Reshaping a nanobody against a SnoaL-like polyketide cyclase

Target, a SnoaL-like polyketide cyclase from Hapalosiphonaceae: MSNQNIMPILPEVTQKTIEDHYAAIHALDLDAWVATFAQDGQSYDPVGTPSIQGHAALTQFFQNMFGQFQNVEVTKESMFVVENQAAVKWAATGVTKSGRQFQCEGIDVFHINDSGKIQTLLAYWNPETLKKQLQS

Starting binder, a 117-residue nanobody: QVQLVESGGGLVQAGGSLRLSCAASGIDVEDADMAWYRQDPGKQRALVARIYASDRLEYDDSVKGRFTISRDNAKNTVHLQMNSLKPEDTAVYYCNALWYLIGEEYWGQGTQVTVSS

A model of the two together, with the target as the first chain:
Amino acid sequence: MSNQNIMPILPEVTQKTIEDHYAAIHALDLDAWVATFAQDGQSYDPVGTPSIQGHAALTQFFQNMFGQFQNVEVTKESMFVVENQAAVKWAATGVTKSGRQFQCEGIDVFHINDSGKIQTLLAYWNPETLKKQLQS
Amino acid sequence: QVQLVESGGGLVQAGGSLRLSCAASGIDVEDADMAWYRQDPGKQRALVARIYASDRLEYDDSVKGRFTISRDNAKNTVHLQMNSLKPEDTAVYYCNALWYLIGEEYWGQGTQVTVSS
Repeated sequence: MSNQNIMPILPEVTQKTIEDHYAAIHALDLDAWVATFAQDGQSYDPVGTPSIQGHAALTQFFQNMFGQFQNVEVTKESMFVVENQAAVKWAATGVTKSGRQFQCEGIDVFHINDSGKIQTLLAYWNPETLKKQLQS
Repeated sequence: QVQLVESGGGLVQAGGSLRLSCAASGIDVEDADMAWYRQDPGKQRALVARIYASDRLEYDDSVKGRFTISRDNAKNTVHLQMNSLKPEDTAVYYCNALWYLIGEEYWGQGTQVTVSS
């Protein structure tokens, strides 16, 4: 009998999910973004705040966070994938609907489940730097 | 400083219409979640309608099909078109802005709507 003990998903699946996640942000595509998460998936954005858990809460978060942007460009400056986990250093630039330009950066840490969906996302970034840009 | 100034309230007979306006300064209405809340005496303010910065709309069930929230970015104003008014719509109506990215919430001073039988 063949040995079919493949516990972690392939790193290529992990990478694909993460690429889809950032592509959805770039496209400002709510449905595509939520679909990258497990049905019970959660995000800490930023780390230190209560988790955003499940598709309903993630939908509301996306609308609140990205609904104010006319466009956003996310660059993955580096990405390290180990089986079903990854860390990504990102940088983002964009324009709000009123025309204010902004930039921010951070690190996202992903845990991908056996179905290739984001089970946990930890977003390490400082919202105060964005707030100061929008108030200046 | 952010200011929200409501206008357009008043006395109207049941079945009539009113159009509330909220003029914003210090904030661009297209960057914020804008809402109308109502307050009955002795009660907390309750959401009536919201237009998110994403342009998604949310209405209290009691006003669906009768009220319409809209945003005029050029005039930096938000409106509540209130049709088929009922006596139970009588309340003080407040304009609200949530500037999510800043983490700040702002309120107007309110405008009285009175619907007579």

The target site has a hydrophobic patch (Phe61, Met65, Phe69, Leu130, Leu134), polar helix residues (Gln63, Asn64, Gln68, Lys131) and a basic stretch from Thr96 to Arg100. All structures and binding effects here come from a predictive model, not from measurement.

Numbering is sequential, without an antibody scheme, and residues are the binder's unless assigned to the target. Each candidate is compared with the parent sequence, the best design so far.

Problem. The candidate has asparagine in place of Asp28 and glycine in place of both Ser54 and Arg56. Asp28 hydrogen-bonds to target Ser98, while the others graze target Gln63, Gly67 and Lys97. Do these substitutions strengthen predicted binding?

Solution. No, predicted binding gets far weaker. No reliable pose emerges, so contacts cannot explain why.

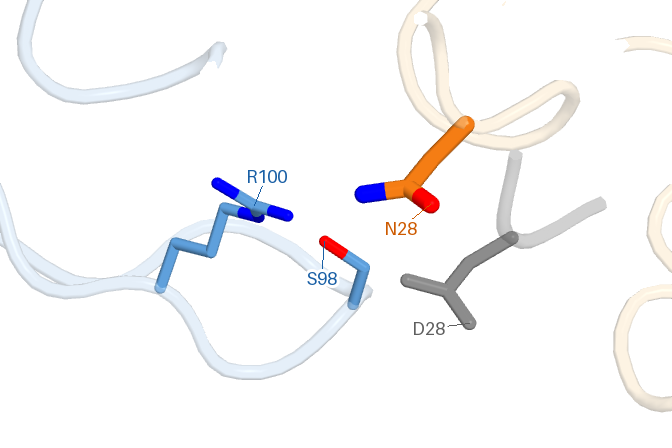
Asparagine (orange) in place of Asp28 (gray), with target Ser98 and Arg100 (blue). These views use one predicted model apiece and draw its polar contacts as dashes; the discussion ignores those that don't recur across predictions.

Problem. Take alanine in place of Asp28, glycine in place of Ala53 and threonine in place of Leu101. Asp28 bonds to target Ser98, Ala53 meets target Gln68 and Lys97, and Leu101 rests on the hydrophobic patch. Does the target gain a stronger predicted partner?

Solution. No, a roughly equivalent one is predicted. Ala28 and Gly53 make little contact, and Thr101 keeps only target Met65 and Phe69. New hydrogen bonds from Asp31, Tyr52 and the Leu98 backbone may compensate.

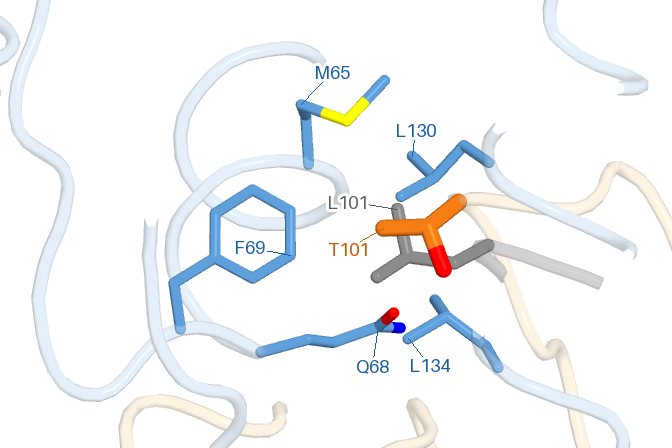
Threonine in place of Leu101, with target Met65, Phe69 and Leu134.

Problem. Consider histidine in place of Ala53, asparagine in place of Ser54 and glutamate in place of Ile102. The first two adjoin target Lys97, and Ile102 lies against target Lys131, Leu134 and Gln135. Is this expected to enhance or reduce affinity?

Solution. It is expected to reduce affinity greatly, and the pose is uncertain. A charge beside target Leu134 may be costly, but no substitution is isolated.

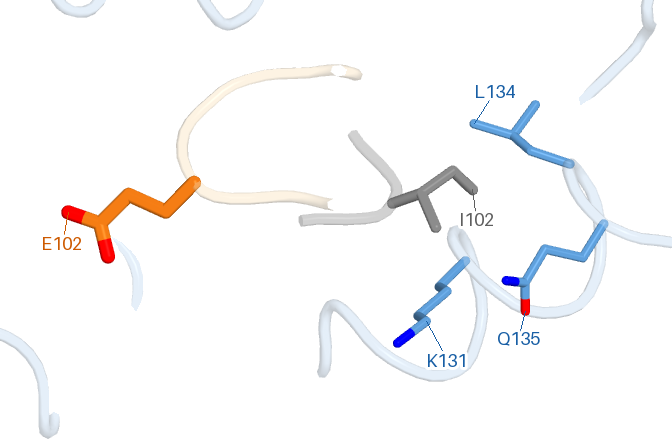
Glutamate in place of Ile102, overlaid on the parent's pose, with target Lys131, Leu134 and Gln135.

Problem. CDR2 receives leucine in place of Ala53, glycine in place of Ser54 and asparagine in place of Asp55. Only Ala53 has firm contacts, with target Gln68 and Lys97. Does this improve modelled binding, or is it a liability?

Solution. It is a predicted liability, with no dependable pose. Leucine may be too bulky here.

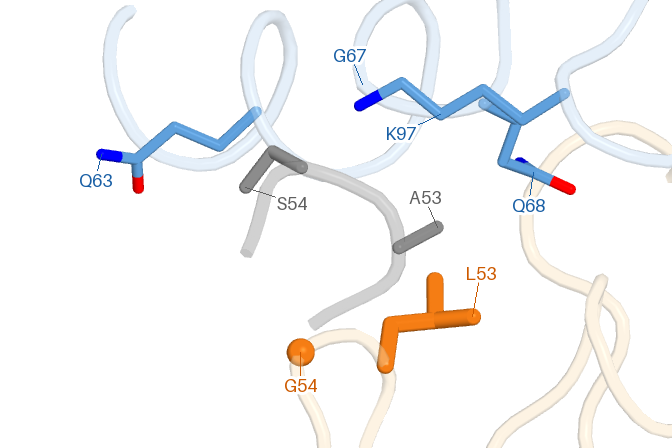
Leucine in place of Ala53 and glycine in place of Ser54, with target Gly67, Gln68 and Lys97.

Problem. Glu30 leans on target Lys97 and Ser98, Asp55 has no steady partner, and Arg56 brushes target Gln63. Good or bad for predicted binding: serine in place of Glu30, tyrosine in place of Asp55 and leucine in place of Arg56?

Solution. Bad, the model predicts. It cannot place the binder reliably, leaving the cause open.

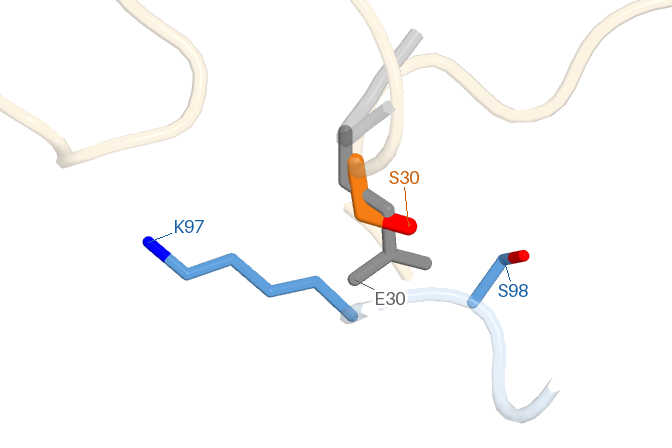
Serine in place of Glu30, with target Lys97 and Ser98.

Problem. Try proline in place of Glu30, beside target Lys97 and Ser98, and isoleucine in place of Leu101, which contacts target Met65, Gln68, Phe69 and Leu134. Does this strengthen computed binding?

Solution. Yes, computed binding strengthens, and both substitutions enter the parent sequence. Pro30 retains target Lys97, and Ile101 trades target Phe69 for Leu130, although Glu104 loses its salt bridge to target Lys131. Proline may stiffen CDR1, or isoleucine's branching may fit the patch better.

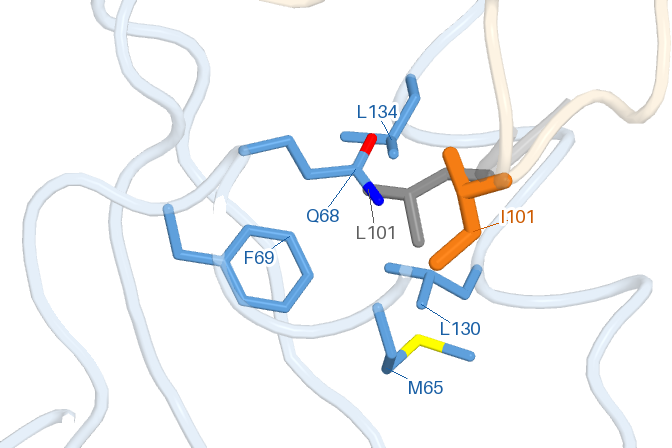
Isoleucine in place of Leu101, with target Met65, Phe69 and Leu130.

Problem. Put glycine in place of Asp28, which engages target Ser98 and Arg100, and serine in place of Pro30, against target Lys97. Is this a stronger predicted partner than the parent sequence?

Solution. No, a weaker one is predicted. Ser30 bonds to the backbone of target Ser98, but the salt bridge to target Arg100 disappears, as does Ser54's bond to target Gly67. Lost charge pairing and a looser loop could both contribute.

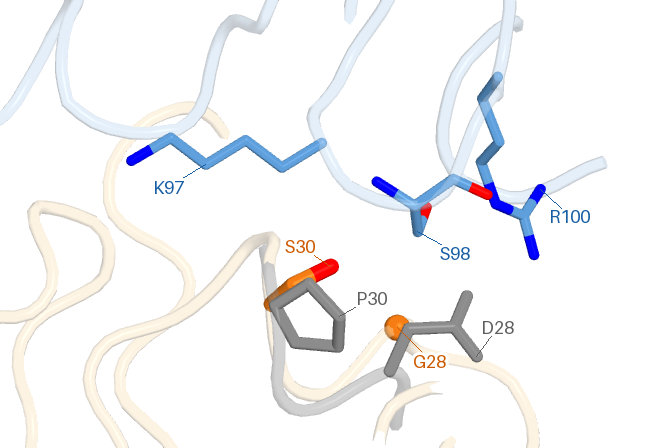
Serine in place of Pro30 and glycine in place of Asp28, with target Lys97, Ser98 and Arg100.

Problem. Tyr52 skims target Gln60 and Asn64, while Tyr100 sits on target Asn64 and Met65. Is phenylalanine in place of each expected to enhance or reduce affinity?

Solution. It is expected to enhance affinity, and both are kept. Phe52 remains peripheral, while Phe100 adds contact with target Phe61 and a backbone hydrogen bond to target Gln68. A ring without a hydroxyl plausibly suits the hydrophobic patch, though either substitution could be responsible.

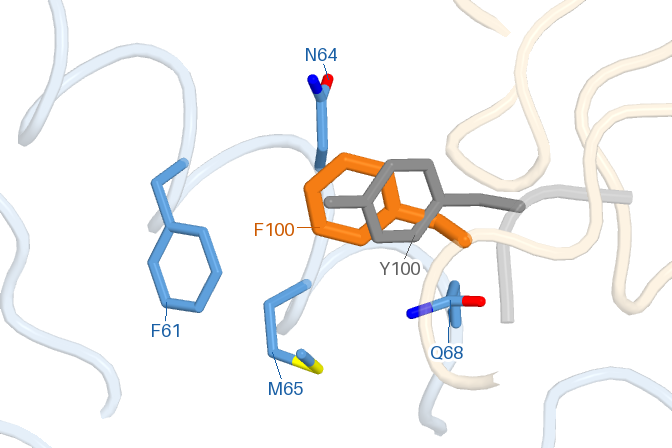
Phenylalanine in place of Tyr100, with target Phe61, Asn64, Met65 and Gln68.

Problem. Take serine in place of Asp31, leucine in place of Ile101 and glutamate in place of Tyr106. Asp31 hydrogen-bonds to target Thr96, Lys97 and Ser98, Ile101 covers the patch, and Tyr106 grazes target Lys131. Is this a predicted improvement or a liability?

Solution. It is a large predicted liability, without a trustworthy pose. Since leucine served at position 101 earlier, disruption of Asp31's network is a reasonable suspect.

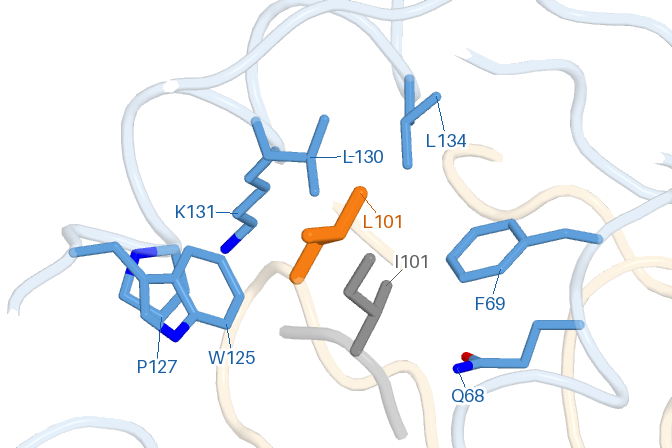
Leucine in place of Ile101, overlaid on the parent's pose, with target Phe69, Leu130 and Leu134.

Problem. Arg56 brushes target Gln60, Gln63 and Asn64, Glu58 has no steady contact, and Trp99 lies on target Lys131, Leu134 and Gln135. Good or bad for modelled binding: aspartate in place of Arg56, glutamine in place of Glu58 and asparagine in place of Trp99?

Solution. Good, by prediction, and all three carry forward. Asp56 hydrogen-bonds to target Gln63 and Asn99 to target Gln68, while Gln58 stays unengaged. Short polar side chains seem to match these glutamines, perhaps outweighing Asp28's lost bond to target Ser98.

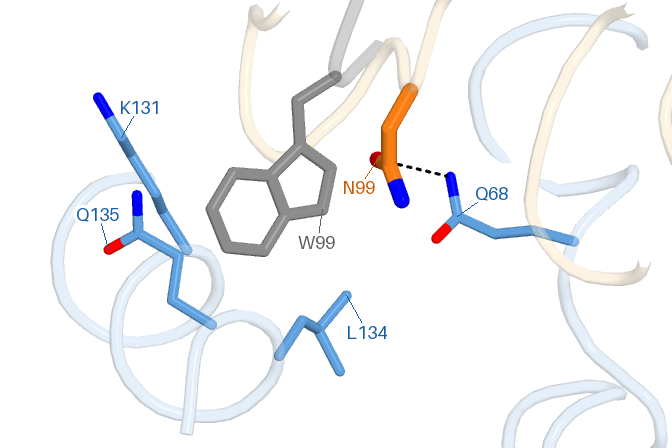
Asparagine in place of Trp99, with target Gln68, Lys131 and Leu134.

Problem. Consider arginine in place of Ala53, glutamate in place of Ser54 and aspartate in place of Glu104. The first two nestle against target Gly67, and Glu104 skims target Gln135. Does predicted binding strengthen?

Solution. No, predicted binding gets much weaker. Arg53 bonds to target Asn64 and Asp104 grazes target Lys131, but position 54 loses its backbone bond to target Gly67, and Asp56 releases target Gln63. Longer side chains probably displace CDR2.

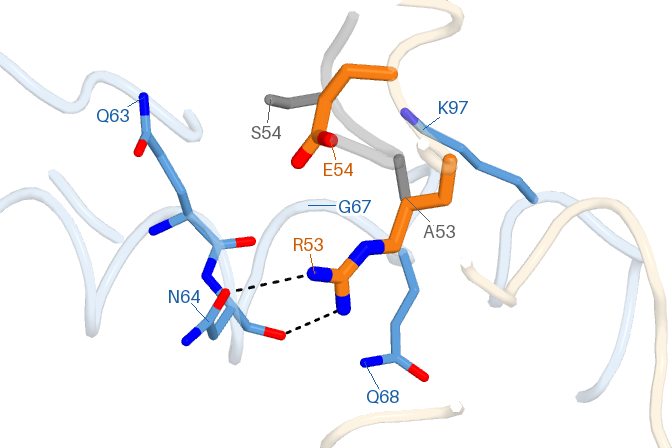
Arginine in place of Ala53 and glutamate in place of Ser54, with target Gln63, Asn64 and Gly67.

Problem. Try tyrosine in place of Phe52, which touches target Gln63, and phenylalanine in place of Ser54, backbone-bonded to target Gly67. Does the target get a stronger modelled partner?

Solution. No, the modelled partner is weaker. Phe54 contacts target Gln63 and Gly67 without the backbone bond, while Tyr52 and Asp56 disengage. Again, bulk may push the loop away.

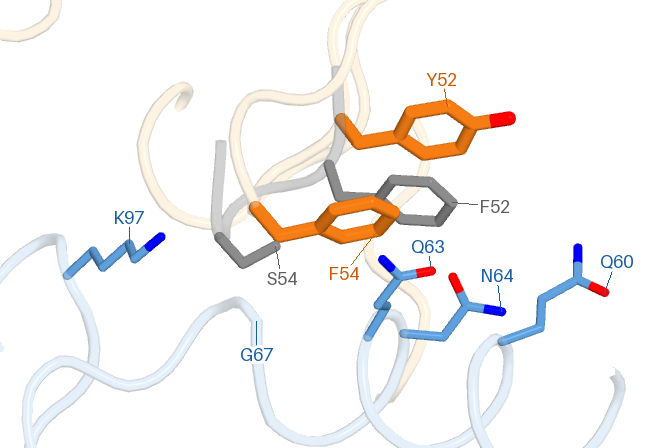
Phenylalanine in place of Ser54 and tyrosine in place of Phe52, with target Gln63 and Gly67.

Problem. Asp28 pairs with target Arg100, and Asp31 bonds to target Lys97 and Ser98. Are threonine in place of Asp28 and glutamine in place of Asp31 expected to enhance or reduce affinity?

Solution. They are expected to reduce it sharply. The pose changes, and neither new residue holds a steady contact. The carboxylates likely anchor CDR1 to the basic stretch.

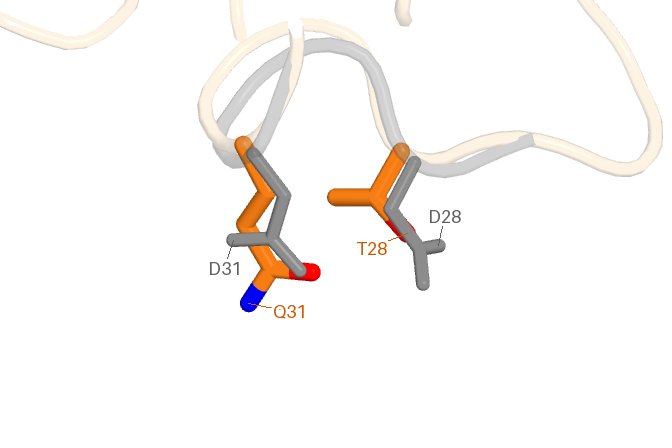
Glutamine in place of Asp31 and threonine in place of Asp28, with the parent overlaid on the candidate's pose.

Problem. Put asparagine in place of Phe52, against target Gln63, and leucine in place of Phe100, against target Phe61, Asn64 and Met65. Does this improve computed binding, or is it a liability?

Solution. It is a computed liability. Asn52 finds no steady partner, Leu100 retains only target Asn64, and Ser54 leaves target Gly67. The rings apparently cover surface that smaller side chains cannot reach.

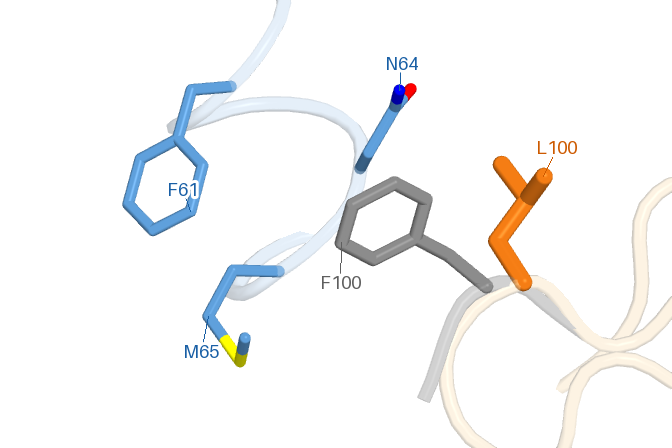
Leucine in place of Phe100, with target Phe61, Asn64 and Met65.

Problem. Asp28 meets target Ser98 and Arg100, and Ser54 meets target Gly67. Good or bad for predicted binding: tryptophan in place of Asp28 and alanine in place of Ser54?

Solution. Very bad, as modelled. Ala54 preserves serine's contacts. Trp28 rests on target Lys97 and Ser98, but the salt bridge is gone, and Pro30 and Asp31 lose their hold on target Lys97. Because an earlier candidate tolerates alanine at position 28, crowding seems likelier than charge loss alone.

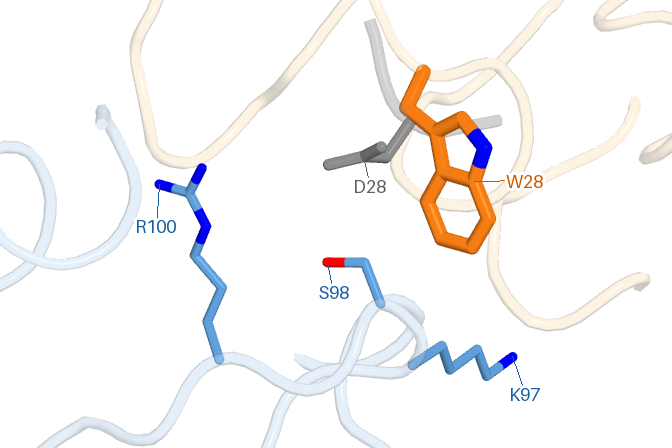
Tryptophan in place of Asp28, with target Lys97, Ser98 and Arg100.

Problem. Take phenylalanine in place of Val29, leucine in place of Ile102 and glutamate in place of Gly103. Only Ile102 has steady contacts, with target Lys131, Leu134 and Gln135. Does this strengthen predicted binding?

Solution. Yes, predicted binding strengthens, and all three are kept. Leu102 touches the same residues, Phe29 has no steady contact, and Glu103 forms a salt bridge with target Lys131. That pairing may explain the gain despite Ala53's lost contacts, but it is not tested alone.

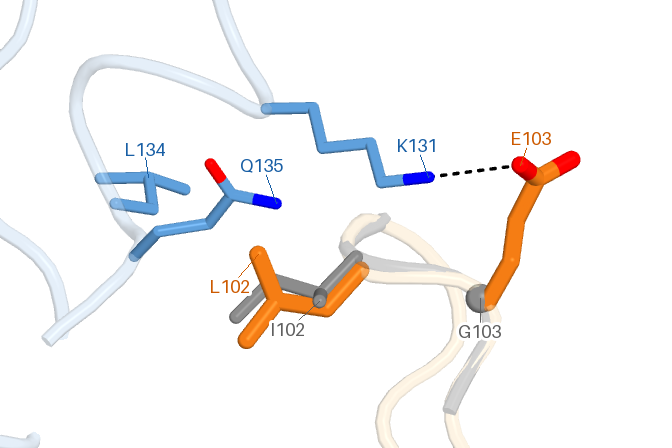
Leucine in place of Ile102 and glutamate in place of Gly103, with target Lys131, Leu134 and Gln135.

This candidate is the best overall, with a confidently modelled interface and far better predicted binding than the start.

Final sequence: QVQLVESGGGLVQAGGSLRLSCAASGIDFPDADMAWYRQDPGKQRALVARIFASDDLQYDDSVKGRFTISRDNAKNTVHLQMNSLKPEDTAVYYCNALNFILEEEYWGQGTQVTVSS

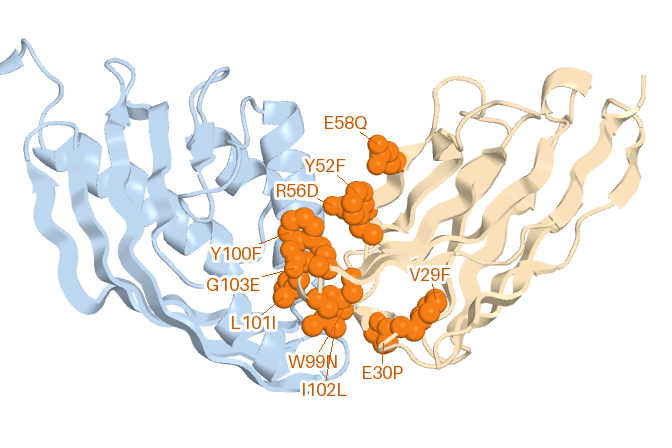
The final complex, with the target pale blue, the binder pale orange and side chains that differ from the start as orange spheres.

Because the substitutions come in groups, preferences at single positions are inferences. In CDR1, the predictions favor aspartates at 28 and 31 facing the target's basic stretch, with proline at 30. In CDR2, they favor Phe52 and Asp56 against target Gln63, and small residues at 53 and 54 that let the backbone approach target Gly67.

In CDR3, they favor hydrophobic Phe100, Ile101 and Leu102 on the patch, flanked by Asn99 bonding to target Gln68 and Glu103 pairing with target Lys131. They disfavor bulk at 28, 53 or 54, replacing Asp31, removing the rings at 52 and 100, and possibly a charge at 102.